# A minibinder on the surface of a HEPN domain

Let's begin with the starting design, a 76-residue minibinder that lays two helices and their connecting loop against a HEPN domain-containing protein from unclassified Candidatus Hadarchaeia.

Here is the target: MTYLDHLEQAKFWLSAAKYVFGLQVETRNKYTVASALAIHAAIKANDSLTTRFLGRVARRHEDAPALFLELVRRNYLPSEEARHRDTLAEAIREKSAADYHAEFFSKQDAEDLIRKAEKFVEMTEKHQKPSR

And here is the starting binder: MSESERRERRAERLIDLLWEVLKLARRRARRNGSDDNDPLMDEIMEIVAEGENGKANDEFLERRLERIVRAAEEEE

Modelled complex:
């Protein structure tokens, strides 16, 4: 899978999260599902970066933040992007907790995660544009 | 029960089934030692896309998700 394929999937998962979040039904799993989709979008965006610059993806989602930090450490990304590592790590930690606890995510949690995932995808896209 | 109430109940069920399939995909990925390239995630993408585009009715999507859950239960 190419780094562009990973980015395309990231955009799809972000769109899917927004779709579920906007459904006109109130069930407690709605926001947990939307959150899970948003977190997956961020992970796939990270896979786009690590595929392009490191030639691999994290084997487990828990390993993704370490690979992201390696991008910054090796100067493939500018140092100001390092803050996105903590965003990714926090989101993955929250998802792992939710795997054992239904109805973990509130509407506000899902909204925040979608916004964070959106910013991560935007950051990824910025650094995947061809140099002219 | 009104048609609007029926639609809402089906949407609730679809979301609940989607959550179960997402948890299933996670468990399969952990069993296989890799979160990458899970075929269930591809199937989830198709189901969400069909729902988003209005290409399939809720009963069809529900049956697809139920079949996935049932197959996983037989595997466990």

Every verdict on binding comes from assessing the interface in a predicted structure, so structures and outcomes alike are computed, not measured.

On the binder's first helix, Ile15, Leu18 and Trp19 gather around target Val33, while binder Arg26 and Arg30 reach toward target Glu62. The loop pairs backbone to backbone with target Arg59. The second helix covers target Phe12, Trp13, Ala16 and Tyr19. Each step alters the current lead, meaning the best design so far, and is judged against it.

## The faces of the two helices

We start with E8D, I15Y and D16S, and predicted affinity decreases sharply. In the lead, binder Ile15 nestles among target Leu23, Thr27, Asn29, Lys30 and Val33, binder Asp16 hydrogen-bonds to that same Asn29, and binder Glu8 only grazes the surface. The variant cannot be placed reliably. Tyrosine may be too bulky for the niche, but we cannot separate the three changes.

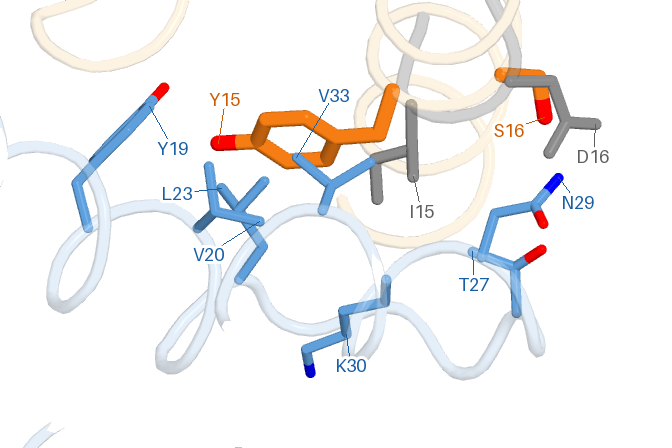
I15Y and D16S, laid onto the earlier pose near target Leu23, Asn29 and Val33, with old side chains gray, new ones orange and target residues blue. Here and below, any dashes link polar atoms that lie close in one sampled model; the description keeps to bonds found in a majority of the models.

Next come D16E, M41F and M45E, which fall far behind in the prediction. Both binder methionines had rested on target Trp13, with Met45 also covering target Phe12, and again no trustworthy pose emerges. A carboxylate would plausibly be a poor partner for those aromatic rings.

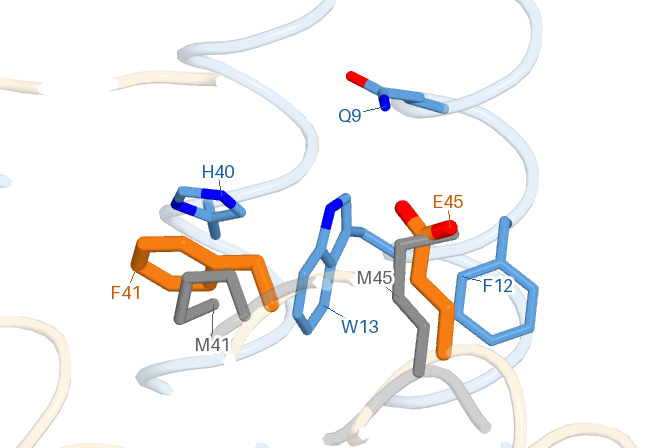
M45E and M41F beside target Phe12, Trp13 and His40.

With E8K and R26S, predicted affinity increases greatly. Binder Arg26 had formed salt bridges with target Glu62 and Asp99, but it also sat near the positive charge of target Lys95. Serine keeps a hydrogen bond to target Asp99 while shedding that bulk and charge, which may let the helix settle. Binder Lys8, meanwhile, rests against target Val25. Either change could be responsible, and both carry forward into the current lead.

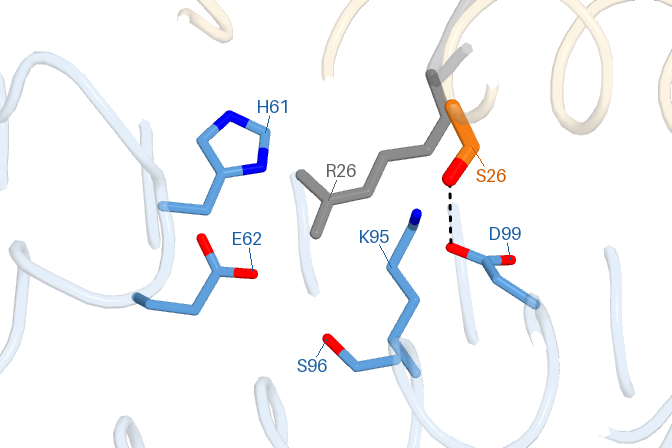
R26S among target Glu62, Lys95 and Asp99.

## Around the connecting loop

Now take D16L and R30W: the design comes out far behind in the prediction. Binder Asp16 gives up its hydrogen bond to target Asn29, and binder Arg30 loses the one it makes in this lead to target Tyr100. The tryptophan lies along target Arg59, Arg60 and His61 instead, and the whole binder moves. Those polar contacts may have been holding the helix in register.

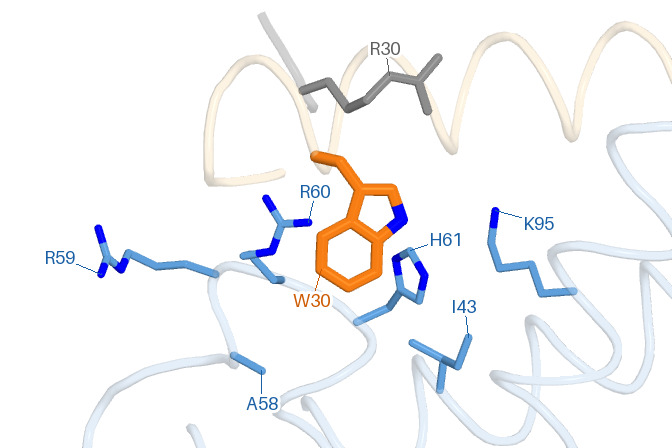
R30W near target Arg59, Arg60 and His61, with the old binder laid onto the new pose.

L18M, G33W and G51V bring a large decrease in predicted affinity. Both binder glycines had made backbone hydrogen bonds, Gly33 to target Arg59 and Gly51 to target Tyr19, and neither bond survives. The new tryptophan leans on target Val57 and Arg59, while binder residue 18 leaves target Val33 for Ala16 and Val20. The binder is displaced, and its new packing apparently fails to compensate.

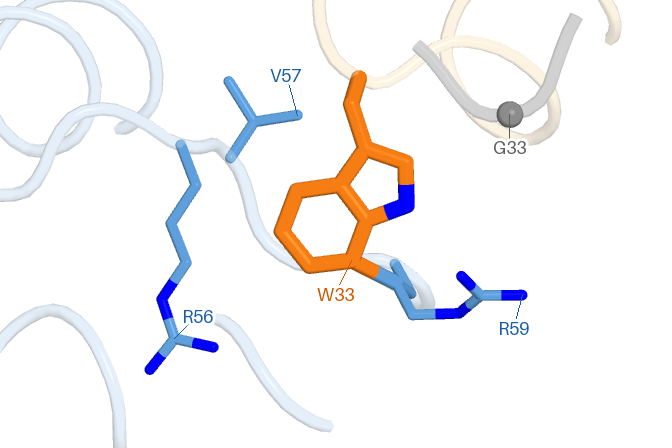
G33W by target Val57 and Arg59, with the old binder superimposed on the new pose.

## The middle of the interface and its rim

What about L22F with E52Y? Predicted affinity decreases steeply. Binder residue 22 trades target Val33 for Ala36 and Leu37, while binder residue 52 stays on target Tyr19. Elsewhere, binder Ala11, Leu14 and Val48 each lose a contact, so a ring in the middle may be disturbing the fit of both helices.

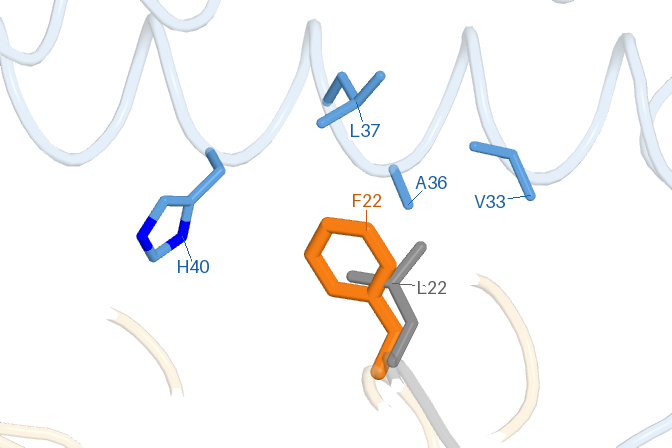
L22F facing target Val33, Ala36, Leu37 and His40.

L14M and E52M leave the prediction essentially level. Binder Met52 spreads across target Ser15, Ala16 and Tyr19, where glutamate touched only the tyrosine, but binder residue 14 lets go of that ring. Gain and loss may cancel, and the current lead stays.

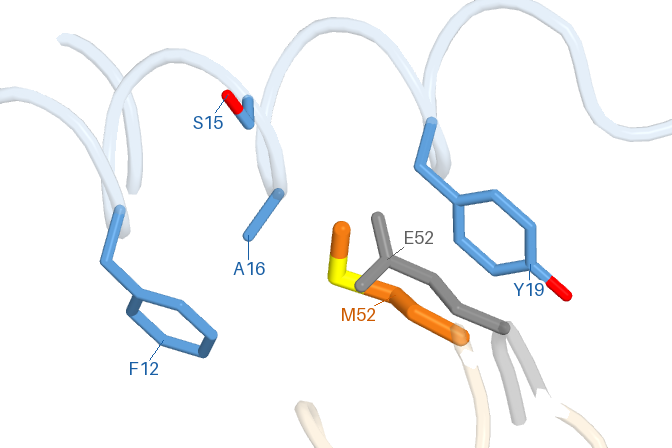
E52M alongside target Ser15, Ala16 and Tyr19.

When L18F, L22Q and R30V arrive together, predicted affinity decreases. Binder Gln22 finds hydrogen bonds to target His40, Lys95 and Asp99, and binder Phe18 moves from target Val33 toward Ala16 and Tyr19. But binder residue 30 loses target Tyr100, and as the binder repositions, its loop loses the backbone bonds to target Arg59. Attractive local contacts can come at a price elsewhere.

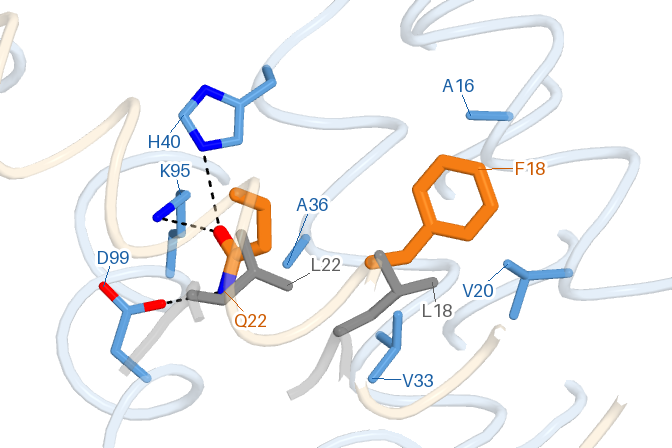
L22Q and L18F with target Ala16, Val20, His40, Lys95 and Asp99.

## The niche by target Val33 and the loop backbone

The pair I15D and D35T lands far behind in the prediction. Binder Ile15 had filled its niche, and binder Asp35 had bonded to the backbones of target Arg59 and His61. We have no dependable pose to inspect, though burying a charge where isoleucine sat is likely to be costly.

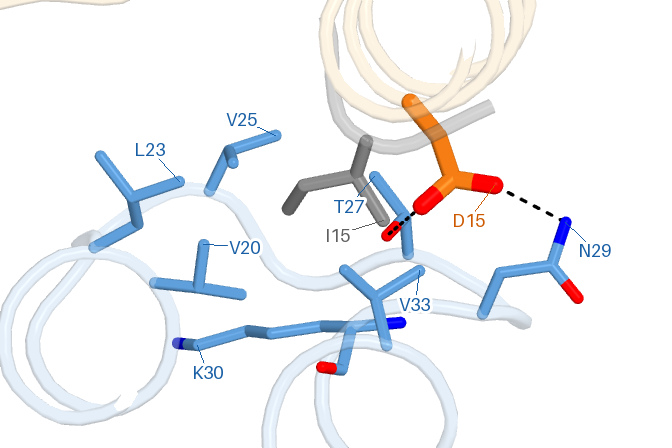
I15D amid target Leu23, Thr27, Asn29, Lys30 and Val33.

For D35N, V48I and E52Q, predicted affinity decreases. Binder Asn35 keeps the backbone pairing with target Arg59 but lacks the hydrogen bond to the target His61 backbone. Binder Ile48 adds contact with target Leu37, and binder Gln52 remains on target Tyr19. The missing bond is a reasonable suspect, since a carboxylate accepts hydrogen bonds more strongly than an amide.

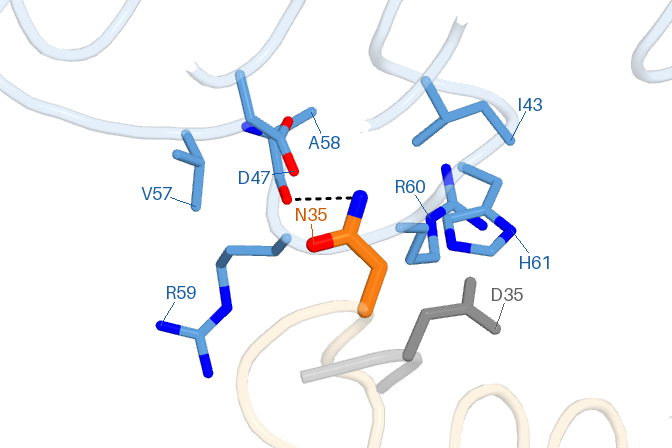
D35N next to target Arg59, Arg60 and His61.

Combining I15Y with S34Y puts the design a long way behind in the prediction. Binder Ser34 had touched target Arg59, and the variant's placement is too uncertain to read. Tyrosine at binder position 15 has now given this result with different companions, strengthening the suspicion that it overfills the niche.

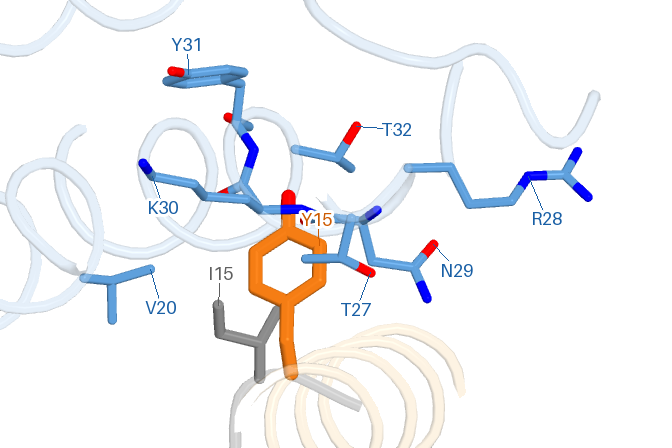
I15Y, laid onto the earlier pose, near target Thr27, Asn29 and Lys30.

## Aromatic contacts along the helices

The step with K8F and M45V decreases predicted affinity. Binder residue 8 still meets target Val25, and binder residue 45 still meets target Phe12 and Trp13. Binder Ile15 slips off target Thr27 while binder Trp19 gains neighbours, so the contacts offer no clear explanation.

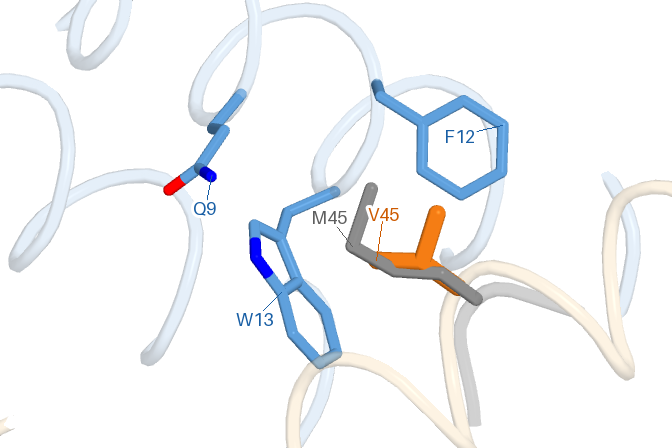
M45V against target Gln9, Phe12 and Trp13.

E12D, W19F and S26A come out behind in the prediction. Binder Phe19 retains the tryptophan's partners, but binder Ala26 has no hydroxyl to offer target Asp99. Binder Asp12 bonds to the backbone of target Glu26 and Thr27, while binder residues 8, 11 and 12 all leave target Val25. Either loss could matter.

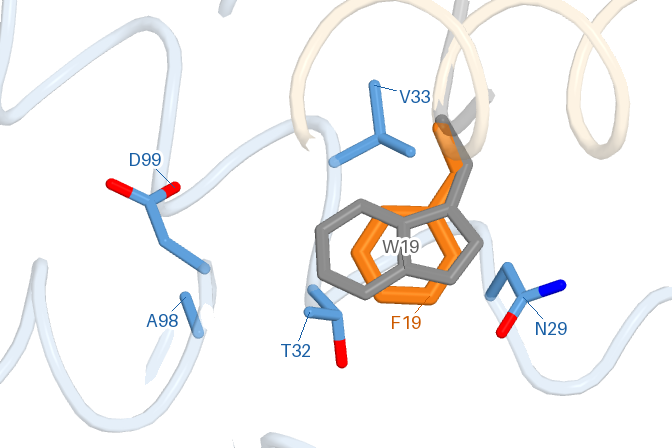
W19F over target Asn29, Thr32 and Val33.

With G33Q and E52F, predicted affinity is about unchanged, so neither is kept. Binder Gln33 preserves the backbone bond to target Arg59, suggesting that glycine is not essential there. Binder Phe52 adds target Ala16 to its contact with Tyr19, and as with methionine, broader coverage comes with no net gain.

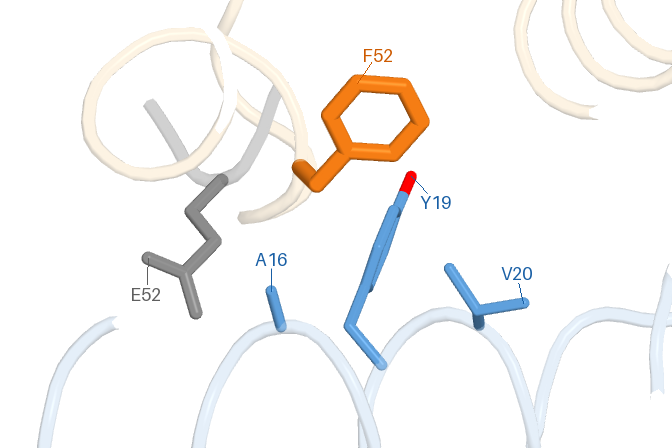
E52F near target Ala16, Tyr19 and Val20, with the old binder laid onto the new pose.

## The polar patches and their neighbours

After G33L, S34E and E52K, predicted affinity decreases. Binder Lys52 gains a hydrogen bond to target Ser15, but the loop loosens. Binder residues 33 and 35 lose their backbone bonds to target Arg59, which binder residue 34 now merely brushes. That release seems the likelier cause.

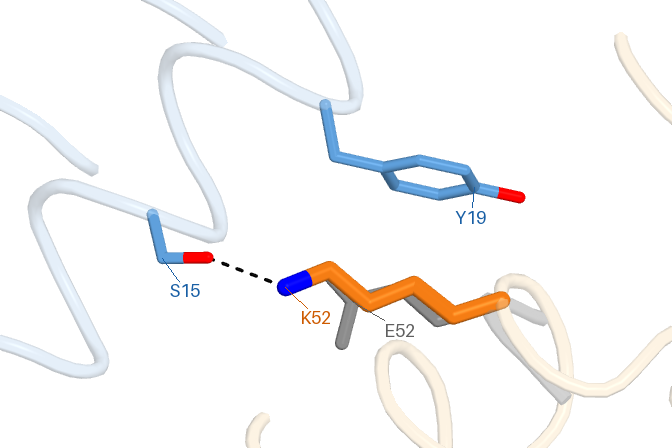
E52K beside target Ser15 and Tyr19.

Now I15V, L22D and D36E, and this design comes out ahead in the prediction. Where binder Leu22 touched target Val33, aspartate hydrogen-bonds to target His40 and forms a salt bridge with target Lys95. That pairing may outweigh the nearby negative charge of target Asp99. Binder Val15 keeps the niche contacts except target Leu23, and binder Glu36 settles onto target Val57 and Arg59, which the shorter aspartate hardly reached. We cannot divide the credit, and all three changes join the current lead.

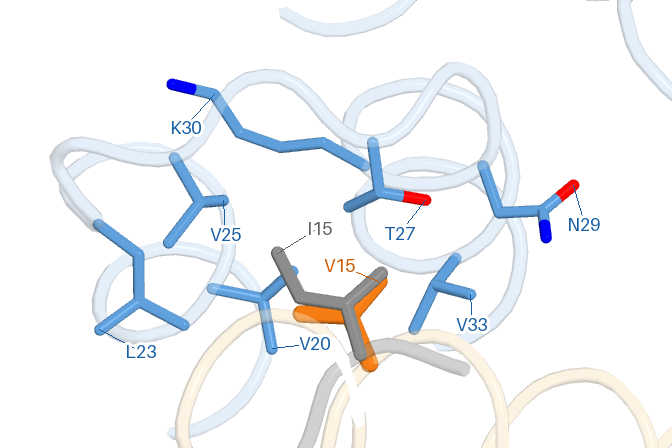
I15V among target Leu23, Thr27, Asn29, Lys30 and Val33.

N37Y and E52A send the design far behind in the prediction. Binder residue 37, previously without a stable partner, now touches target Met1, and binder Ala52 still reaches target Tyr19. Farther away, binder Lys8 loses target Val25 and binder Val15 loses target Val33. The first helix seems less well seated, though the contacts at the changed positions don't tell us why.

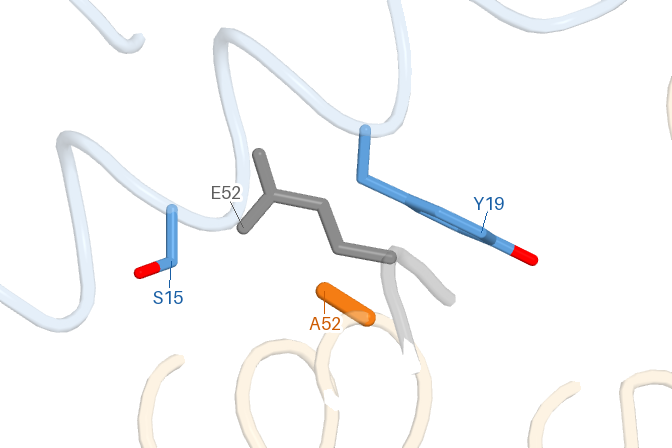
E52A by target Ser15 and Tyr19, with the old binder superimposed on the new pose.

With W19A and P39E, we see predicted affinity decrease. Binder Trp19 had spanned target Asn29, Thr32, Val33 and Ala98, and alanine reaches only the first of these. Binder residue 39 has no lasting contact in either form, so the missing ring is the more probable cause.

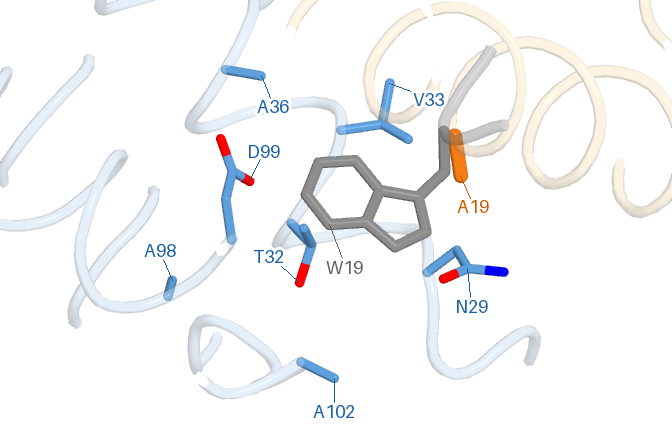
W19A opposite target Asn29, Thr32, Val33 and Ala98.

## The whole interface

The best design overall carries E8K, I15V, L22D, R26S and D36E. It comes out far ahead of the start in the prediction, with a confidently modelled interface.

Here is its sequence: MSESERRKRRAERLVDLLWEVDKLASRRARRNGSDENDPLMDEIMEIVAEGENGKANDEFLERRLERIVRAAEEEE

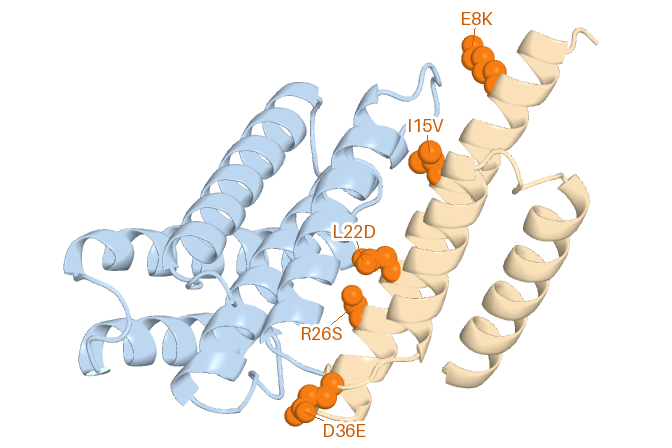
The whole final complex, with the target pale blue, the binder pale orange and the side chains that differ from the start as orange spheres.

So what does this target want? The changes always came in groups, so our lessons about single positions are inferences. On the binder's first helix, the predictions favor a compact, branched hydrophobe at 15, leucine at 18 and tryptophan at 19, all around target Val33, with binder Asp16 bonding to target Asn29. Farther along they favor polar chemistry: aspartate at 22 for target His40 and Lys95, a small hydroxyl at 26 for target Asp99, and arginine at 30 for target Tyr100.

In the loop, they favor binder Asp35 and intact backbone bonds to target Arg59. On the second helix, they favor keeping methionines at 41 and 45 over target Trp13, valine at 48 against target Ala16, and glycine at 51 beside target Tyr19, while position 52 appears to tolerate methionine or phenylalanine as well as glutamate.

The predictions disfavor designs with tyrosine or aspartate at binder position 15, an aromatic ring at 22 or 30, or a smaller side chain at 19, and those that gain new contacts while pulling the loop away from target Arg59.